The nanobody covers a largely helical face of a bacterial DUF86 domain-containing protein, where nonpolar side chains lie among acidic and other polar ones. All structures here are modeled, and every effect on binding is a computed estimate that no experiment has tested.

Target sequence: MPRNEDAIRLRHMLEAARAARGYVGSKTREDFFKDNQCRDAVVRCIEVIGEAASRLSQECQTEFPQIPWKNIISMRNRLIHAYYDINIDTVWSTVTEDLPPLITELEKIL

Starting nanobody: QVQLQESGGGLVQAGGSLRLSCAASGSNFKIANMGWYRQAPGKQREFVAISRRTGPKLAGSVKGRFTISRDNAKNTVYLQMNSLEPEDTAVYYCNVEQFMIEYWGQGTQVTVSA

This is the structural model for those sequences.
């Protein structure tokens, strides 16, 4: 069982991941491309996931090495830096391809 | 840190077949996006194929001749290339994307002679 503070951060990650999946819902890629509000909400969820991951203890990250913590934390940094435009397809891929298995792993922990 | 190892390149006559493999290591997490790009001398790198949770996608120029598959237990993606043409000659690169982070292999040479 993770410590209380780590458990809170893991729950924040799970809730944000579920929210991002819910905002996408049954939308096609074309629907997502046209829906600026949904995209902004999904990007915000991804930022929350990365921020919560960045605040996890080293002990927690070491205990659950099956989760790619470095990539998840780096994902947030890519969203908040002004160096690069975020490709819509990259956001779509994260929500449709990466978040489902992340949700599965977080559910196993909590 | 994901590390990629390609294999299966080589020299083949037009009309022949090759199968490329790319094994990913260094991550215990399921790698959702694994695919292939290629670059011929003097040309820009171009998309060939990608294996995704939502289904495979192939470039129009190879559709019907190439297929992509994966073995999730081995974190390995395969590119089956049939009916090869001299225009398919290129270095083929494995690509993985995980949580917006891209990883690239060293590339494997495919040469199709007339």
């Amino acid at each position: 069982m993770p410590r209380n503070e780590d458990a809170i951060r893991l729950r924040h990650m799970l809730e944000a991941a579920r929210a991002a999946r819910g905002y996408v819902g049954s939308k096609t890629r074309e629907d997502f491309f046209k829906d600026n509000q949904c995209r902004d909400a999904v990007v915000r969820c991804i930022e929350v996931i990365g921020e919560a991951a960045s605040r996890l203890s080293q002990e927690c990250q070491t205990e659950f090495p099956q989760i790619p913590w470095k990539n998840i934390i780096s994902m947030r940094n890519r969203l908040i830096h002004a160096y690069y435009d975020i490709n819509i397809d990259t956001v779509w891929s994260t929500v449709t391809e990466d978040l489902p298995p992340l949700i599965t792993e977080l559910e196993k922990i909590l | 840190q994901v590390q990629l190892q390609e294999s299966g390149g080589g020299l083949v006559q037009a009309g022949g077949s090759l199968r490329l493999s790319c094994a990913a290591s260094g991550s215990n997490f399921k790698i959702a996006n694994m695919g292939w790009y290629r670059q011929a001398p003097g040309k820009q790198r171009e998309f060939v194929a990608i294996s995704r949770r939502t289904g495979p996608k192939l470039a129009g120029s190879v559709k019907g001749r190439f297929t992509i598959s994966r073995d999730n237990a081995k974190n390995t993606v395969y590119l089956q290339m049939n009916s090869l043409e001299p225009e398919d000659t290129a270095v083929y690169y494995c690509n993985v994307e995980q949580f917006m982070i891209e990883y690239w292999g060293q590339g494997t040479q495919v040469t199709v002679s007339a």

Numbering is sequential along each chain and follows no antibody scheme. At the outset, binder CDR1 lies by target Gln66 and Pro101, CDR2 meets target Glu97, and CDR3 reaches target Asn71 and Met75. Each variant is made from, and compared with, the best design so far, called the parent.

With p.Asn28Leu in CDR1 and p.Phe99Pro in CDR3, predicted affinity falls sharply. In the parent, binder Asn28 touches target Gln66, while Phe99 rests against target Pro68, Asn71, Ile72, Met75, Asp98 and Leu102, its backbone hydrogen-bonded to Asp98. Proline has neither an aromatic ring nor a backbone NH, a plausible cause, but the variant cannot be placed reliably.

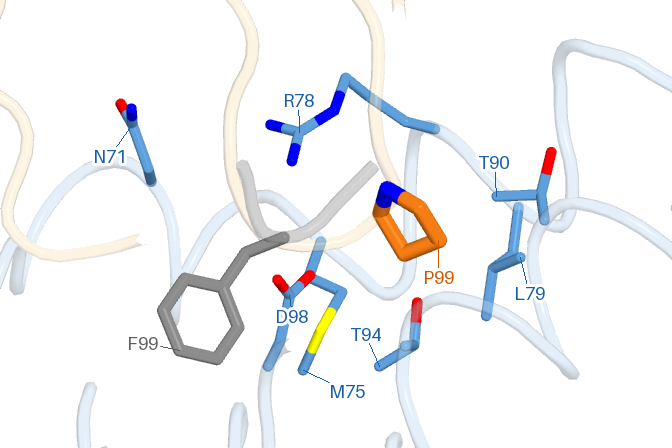
The p.Phe99Pro edit, old side chain gray and new orange, with target residues including Asn71, Met75 and Asp98 in blue. Throughout, dashed lines are the polar contacts of just the one model drawn; the text goes by what most predictions agree on, which may be fewer bonds.

Pairing p.Thr54Asn with p.Phe99Ile also brings a steep fall in predicted affinity. The parent's Thr54, in CDR2, hydrogen-bonds to target Glu97 through both backbone and side chain. Asparagine may disturb that geometry, and β-branched isoleucine may fit poorly in place of the ring, but no dependable complex emerges to check either idea.

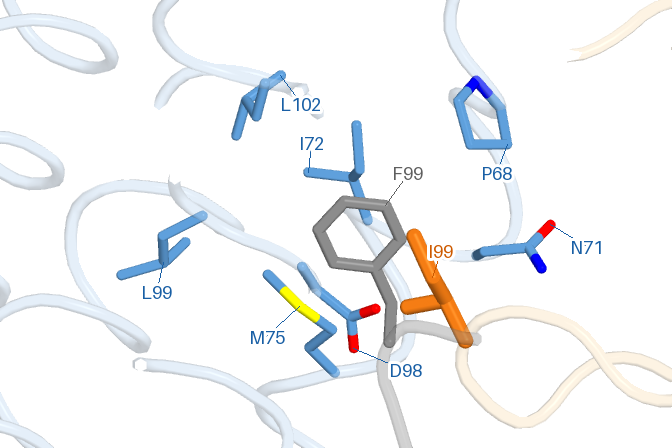
The p.Phe99Ile edit near target Pro68, Ile72 and Leu102.

The edits p.Phe29Tyr and p.Asn33Trp lower predicted affinity. Binder Tyr29 keeps most of phenylalanine's packing, losing target Glu105, and adds hydrogen bonds to the target backbone at Gln66, Asp98 and Leu102. Binder Trp33 loses asparagine's hydrogen bond to target Ser93 and only grazes Glu97, suggesting that its bulk finds no useful seat.

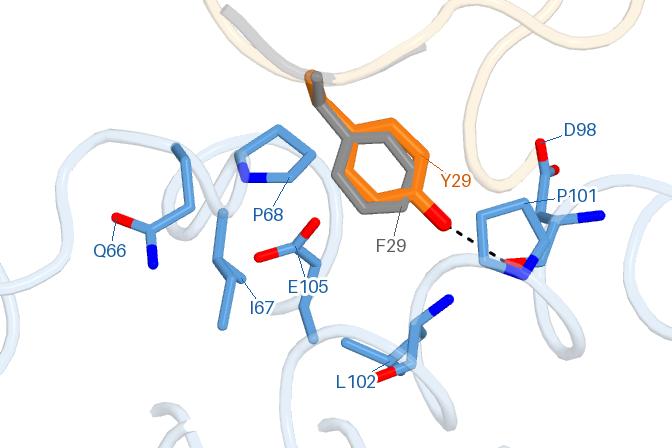
The p.Phe29Tyr edit near target Gln66, Asp98 and Leu102.

When p.Phe99Trp accompanies p.Ile101Leu, predicted affinity falls. The larger ring leaves target Pro68 and reaches Ile49, Thr94 and Leu99. Binder Leu101 keeps target Asn71 but gives up Ser74 and Arg78, and binder Gln98 loses its backbone hydrogen bond to Asn71. Accommodating the pair may displace the loop.

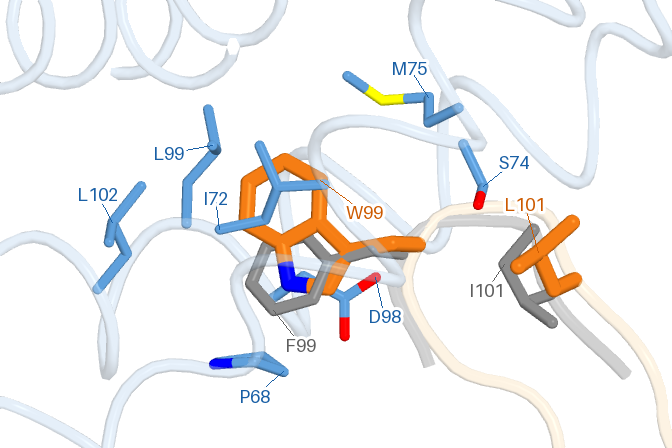
The p.Phe99Trp and p.Ile101Leu edits near target Ile72, Ser74 and Met75.

With p.Ala32Gly and p.Asn33Thr, predicted affinity rises, and this variant becomes the parent. Both CDR1 positions now only brush target Glu97, and the hydrogen bond from position 33 to target Ser93 disappears. Binder Thr54 also loses a hydrogen bond to Glu97, but binder Arg52 gains a salt bridge to target Asp89, despite nearing the like charge of Arg29. A trimmer CDR1 may allow that pairing.

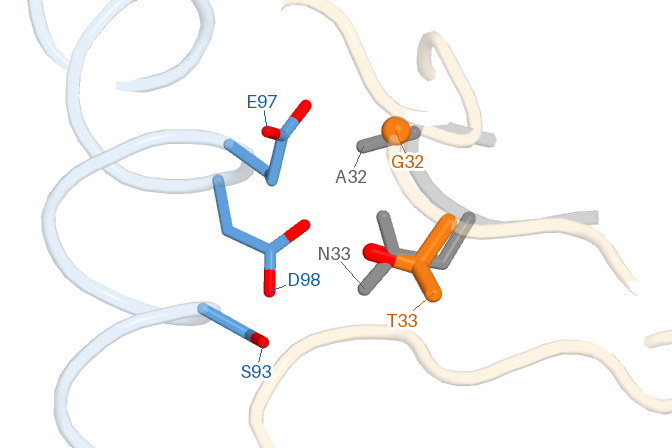
The p.Ala32Gly and p.Asn33Thr edits beside target Ser93, Glu97 and Asp98.

In CDR3, p.Glu97Asn and p.Gln98His reduce predicted affinity. The binder's own Glu97 hydrogen-bonds to target Thr90, which asparagine scarcely reaches. Binder His98 retains the backbone bond to target Asn71 but lacks glutamine's side-chain bond, and the binder's Arg52 salt bridge goes too. These losses seem to outweigh a new backbone hydrogen bond from binder Met100 to target Thr94.

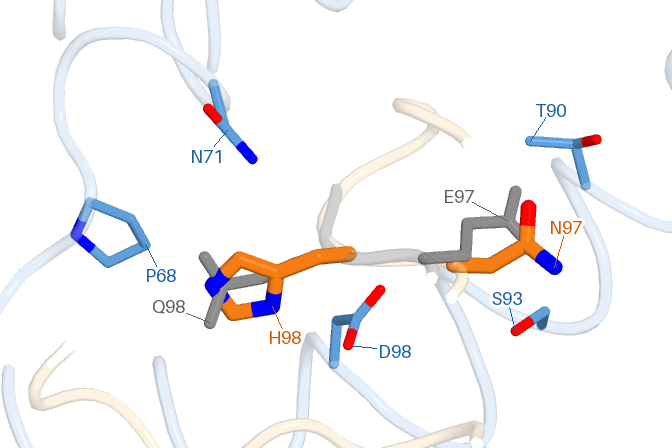
The p.Glu97Asn and p.Gln98His edits near target Pro68, Asn71 and Thr90.

The variant carrying p.Arg53Gly and p.Met100Gln falls in predicted affinity. Binder Gly53 keeps only the backbone bond to target Glu97, and the neighboring Arg52 loses its salt bridge. Binder Met100 lies against target Ile46, Met75, Leu79, Thr90 and Val91, whereas glutamine retains just Met75 and Thr90. Although it hydrogen-bonds to target Thr94, an amide probably suits this greasy patch less well.

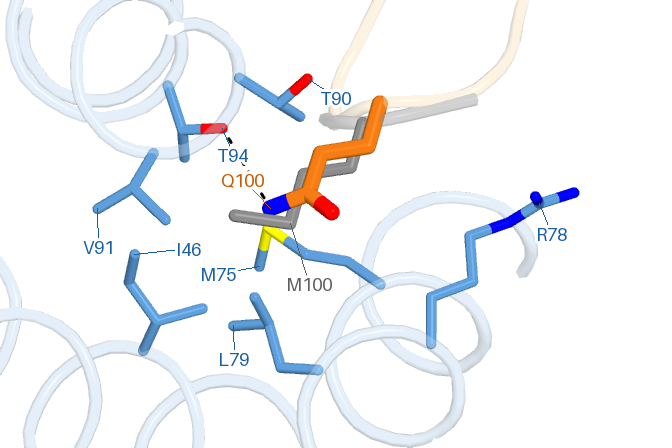
The p.Met100Gln edit among target Met75, Leu79, Thr90 and Thr94.

Combining p.Arg53Tyr with p.Phe99Lys sends predicted affinity far down. The binding geometry becomes too uncertain to assign contacts. A likely cost is placing lysine's charge where phenylalanine meets target Ile72, Met75 and Leu102, though replacing the arginine beside target Glu97 may contribute.

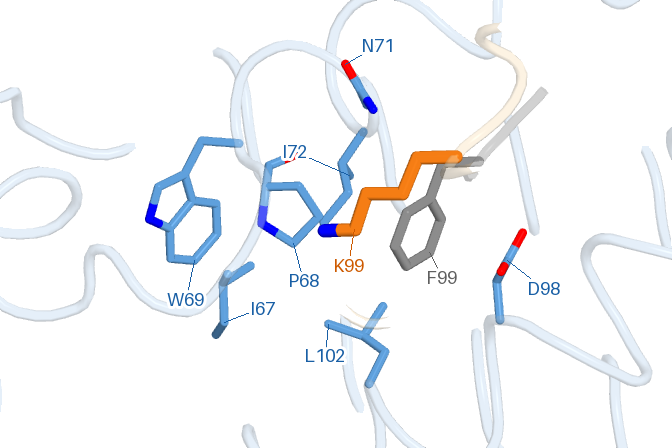
The p.Phe99Lys edit, laid onto the parent's pose, near target Pro68, Ile72 and Leu102.

With p.Arg52Gly and p.Arg53Tyr, predicted affinity falls. Binder Tyr53 preserves arginine's packing and backbone bond at target Glu97. Binder Gly52, however, hardly reaches that residue and forfeits both the salt bridge to target Asp89 and a hydrogen bond to Ser93, making it the likelier cause.

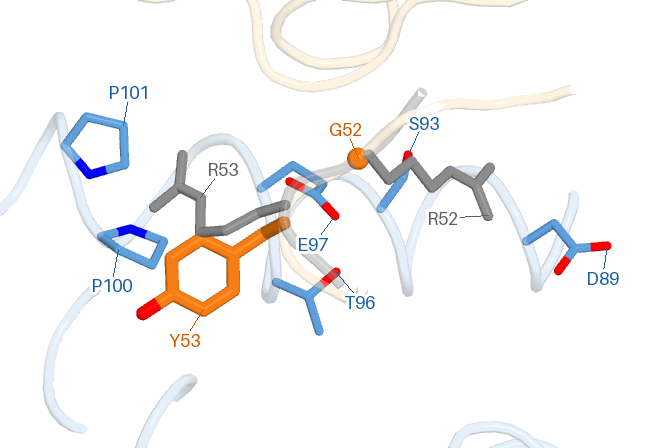
The p.Arg52Gly and p.Arg53Tyr edits near target Asp89, Ser93 and Glu97.

The pair p.Gly32Asp and p.Arg52Tyr produces a large fall in predicted affinity. Binder Asp32 sets a carboxylate beside target Glu97, while Tyr52 still touches that glutamate but cannot form the salt bridge to target Asp89. Adding negative charge and removing positive charge probably both work against this acidic helix.

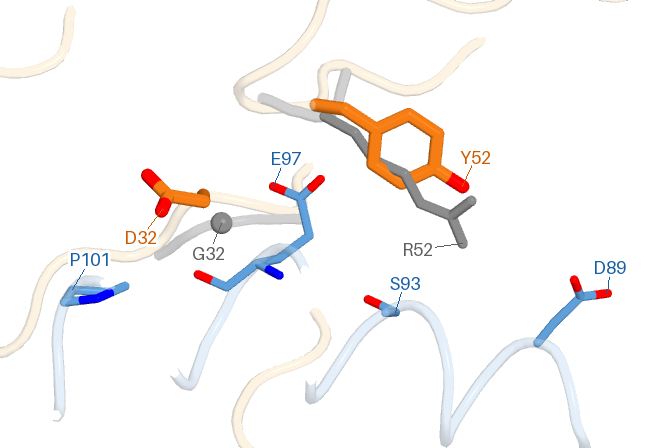
The p.Gly32Asp and p.Arg52Tyr edits facing target Asp89, Ser93 and Glu97.

Together, p.Asn28Lys and p.Pro56Ile raise predicted affinity, and both are carried forward. Binder Lys28 touches target Gln66 as asparagine does, and position 56 has no consistent target contact before or after. Elsewhere, binder Thr54 regains its side-chain bond to target Glu97, while binder Met100 leaves target Val91. The contacts do not clearly explain the gain.

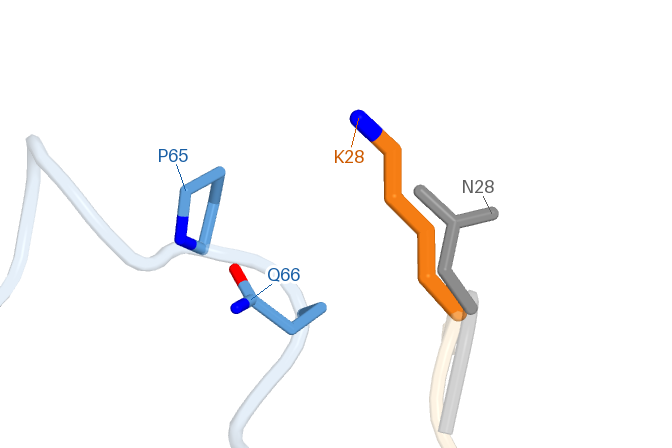
The p.Asn28Lys edit beside target Pro65 and Gln66.

After p.Leu58Tyr and p.Gln98Leu, predicted affinity is essentially unchanged, so the parent stays. Binder position 58 makes no lasting contact either way. Binder Leu98 still meets target Pro68 and bonds to Asn71 through its backbone instead of its side chain. Added packing by binder Met100 on target Ile46 and Val91 may offset the loss of the binder's Arg52 salt bridge.

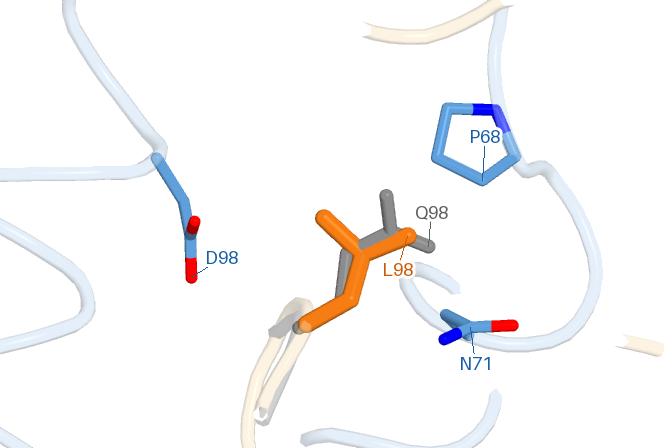
The p.Gln98Leu edit near target Pro68, Asn71 and Asp98.

With p.Phe29Leu and p.Thr54Asp, predicted affinity falls steeply. Binder Leu29 keeps target Pro68 and Pro101 but exchanges Leu102 for Glu105. Binder Asp54 replaces two hydrogen bonds to target Glu97 with a close approach of like charges. Poorer nonpolar packing and repulsion could both contribute.

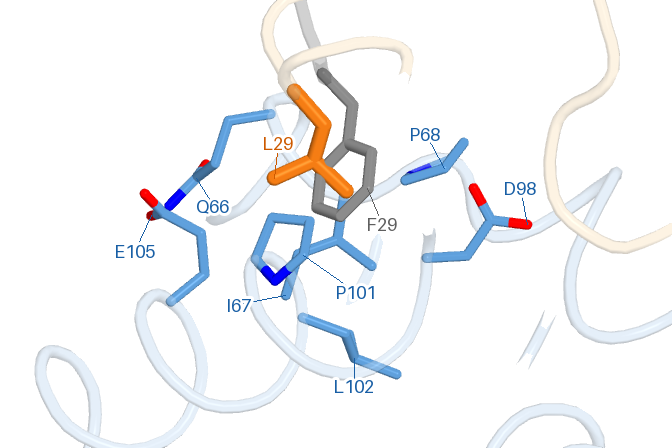
The p.Phe29Leu edit near target Pro68, Pro101, Leu102 and Glu105.

Introducing p.Lys30Pro and p.Ile101Val raises predicted affinity and gives a new parent. Binder Pro30 settles against target Pro101, where lysine has no stable contact, and binder Arg53 gains packing, a hydrogen bond and a salt bridge with target Glu97. The smaller binder Val101 touches only target Asn71, so isoleucine's contacts with Ser74 and Arg78 appear dispensable. Proline may also stiffen CDR1, but the two edits' contributions cannot be separated.

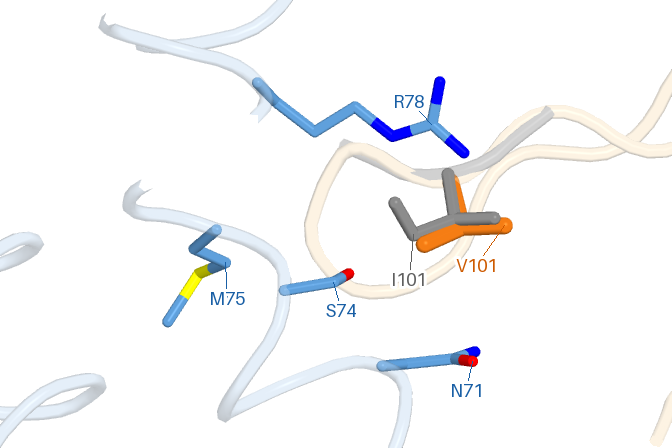
The p.Ile101Val edit near target Asn71, Ser74 and Arg78.

For p.Phe99Arg with p.Tyr103Ile, the fall in predicted affinity is large. No trustworthy arrangement of the complex results. Arginine would bring charge into the mostly nonpolar site of binder Phe99, and isoleucine cannot reproduce the hydrogen bond from binder Tyr103 to target Asn71.

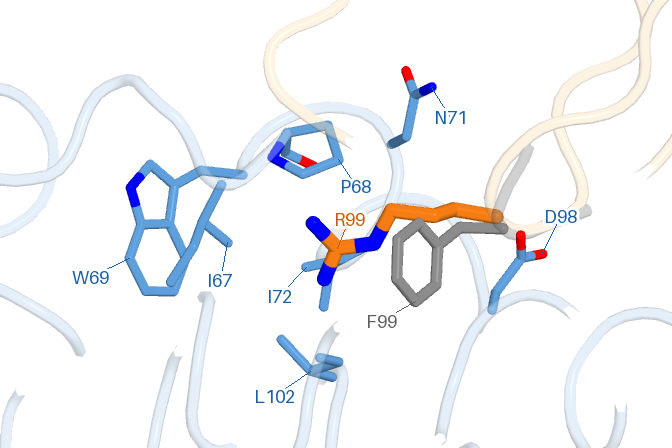
The p.Phe99Arg edit, laid onto the parent's pose, near target Pro68, Ile72 and Asp98.

The edits p.Phe29Tyr and p.Phe99Leu leave predicted affinity about level and are not kept. Binder Tyr29 preserves the ring's packing and adds hydrogen bonds to the target backbone at Asp98 and Leu102. Binder Leu99 retains all of phenylalanine's partners except target Leu102. Leucine thus seems an adequate nonpolar substitute, although tyrosine could be masking a cost.

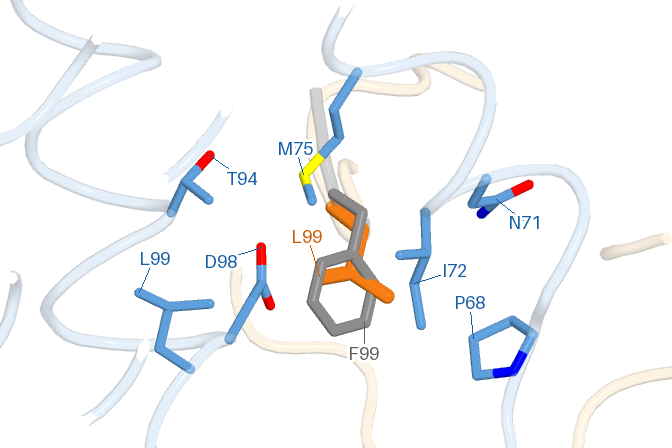
The p.Phe99Leu edit among target Pro68, Ile72, Met75 and Asp98.

With p.Phe29Asn and p.Tyr103Phe, predicted affinity falls heavily. Binder Asn29 trades packing on target Pro68, Pro101 and Leu102 for a hydrogen bond to the Gln66 backbone, and binder Pro30 loses its contact too. Binder Phe103 touches target Asn71 but lacks the hydroxyl to bond with it. Either change may contribute to the fall.

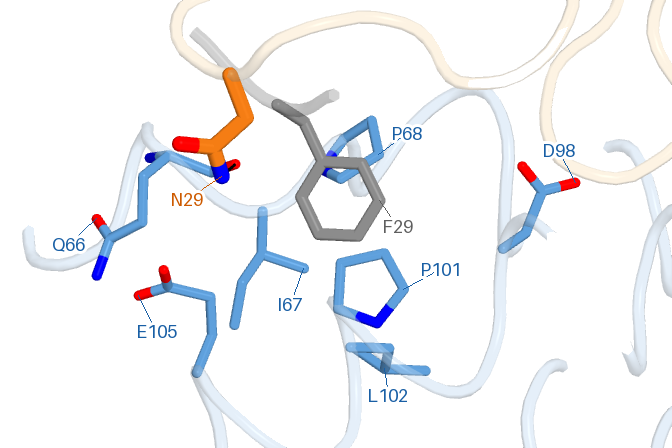
The p.Phe29Asn edit near target Gln66, Pro68, Pro101 and Leu102.

The best design overall carries p.Asn28Lys, p.Lys30Pro, p.Ala32Gly, p.Asn33Thr, p.Pro56Ile and p.Ile101Val. Its predicted affinity is far above that of the starting nanobody, and its interface is modeled with confidence.

Final nanobody: QVQLQESGGGLVQAGGSLRLSCAASGSKFPIGTMGWYRQAPGKQREFVAISRRTGIKLAGSVKGRFTISRDNAKNTVYLQMNSLEPEDTAVYYCNVEQFMVEYWGQGTQVTVSA

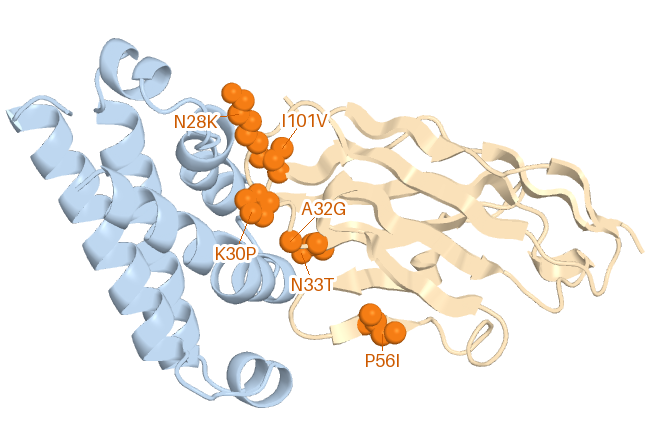
The final complex, target pale blue and binder pale orange, with side chains that differ from the start as orange spheres.

The predictions favor a binder that covers this target's nonpolar patches with phenylalanine at 99 (or perhaps leucine), an aromatic ring at 29 and methionine at 100. Along the acidic helix, they favor binder Arg52 and Arg53 opposite target Asp89 and Glu97, with binder Thr54 supplying hydrogen bonds. Small residues at binder positions 32 and 33, proline at 30 and valine at 101 accompany the predicted gains, as do Lys28 and Ile56 for less evident reasons. Binder Glu97 and Tyr103 provide polar links to target Thr90 and Asn71.

Because the edits come in pairs, these preferences are inferences. They argue against charge, proline, β-branching or extra bulk at binder position 99, against losing the ring at 29 or the arginine at 52, and against acidic side chains at 32 or 54, next to target Glu97.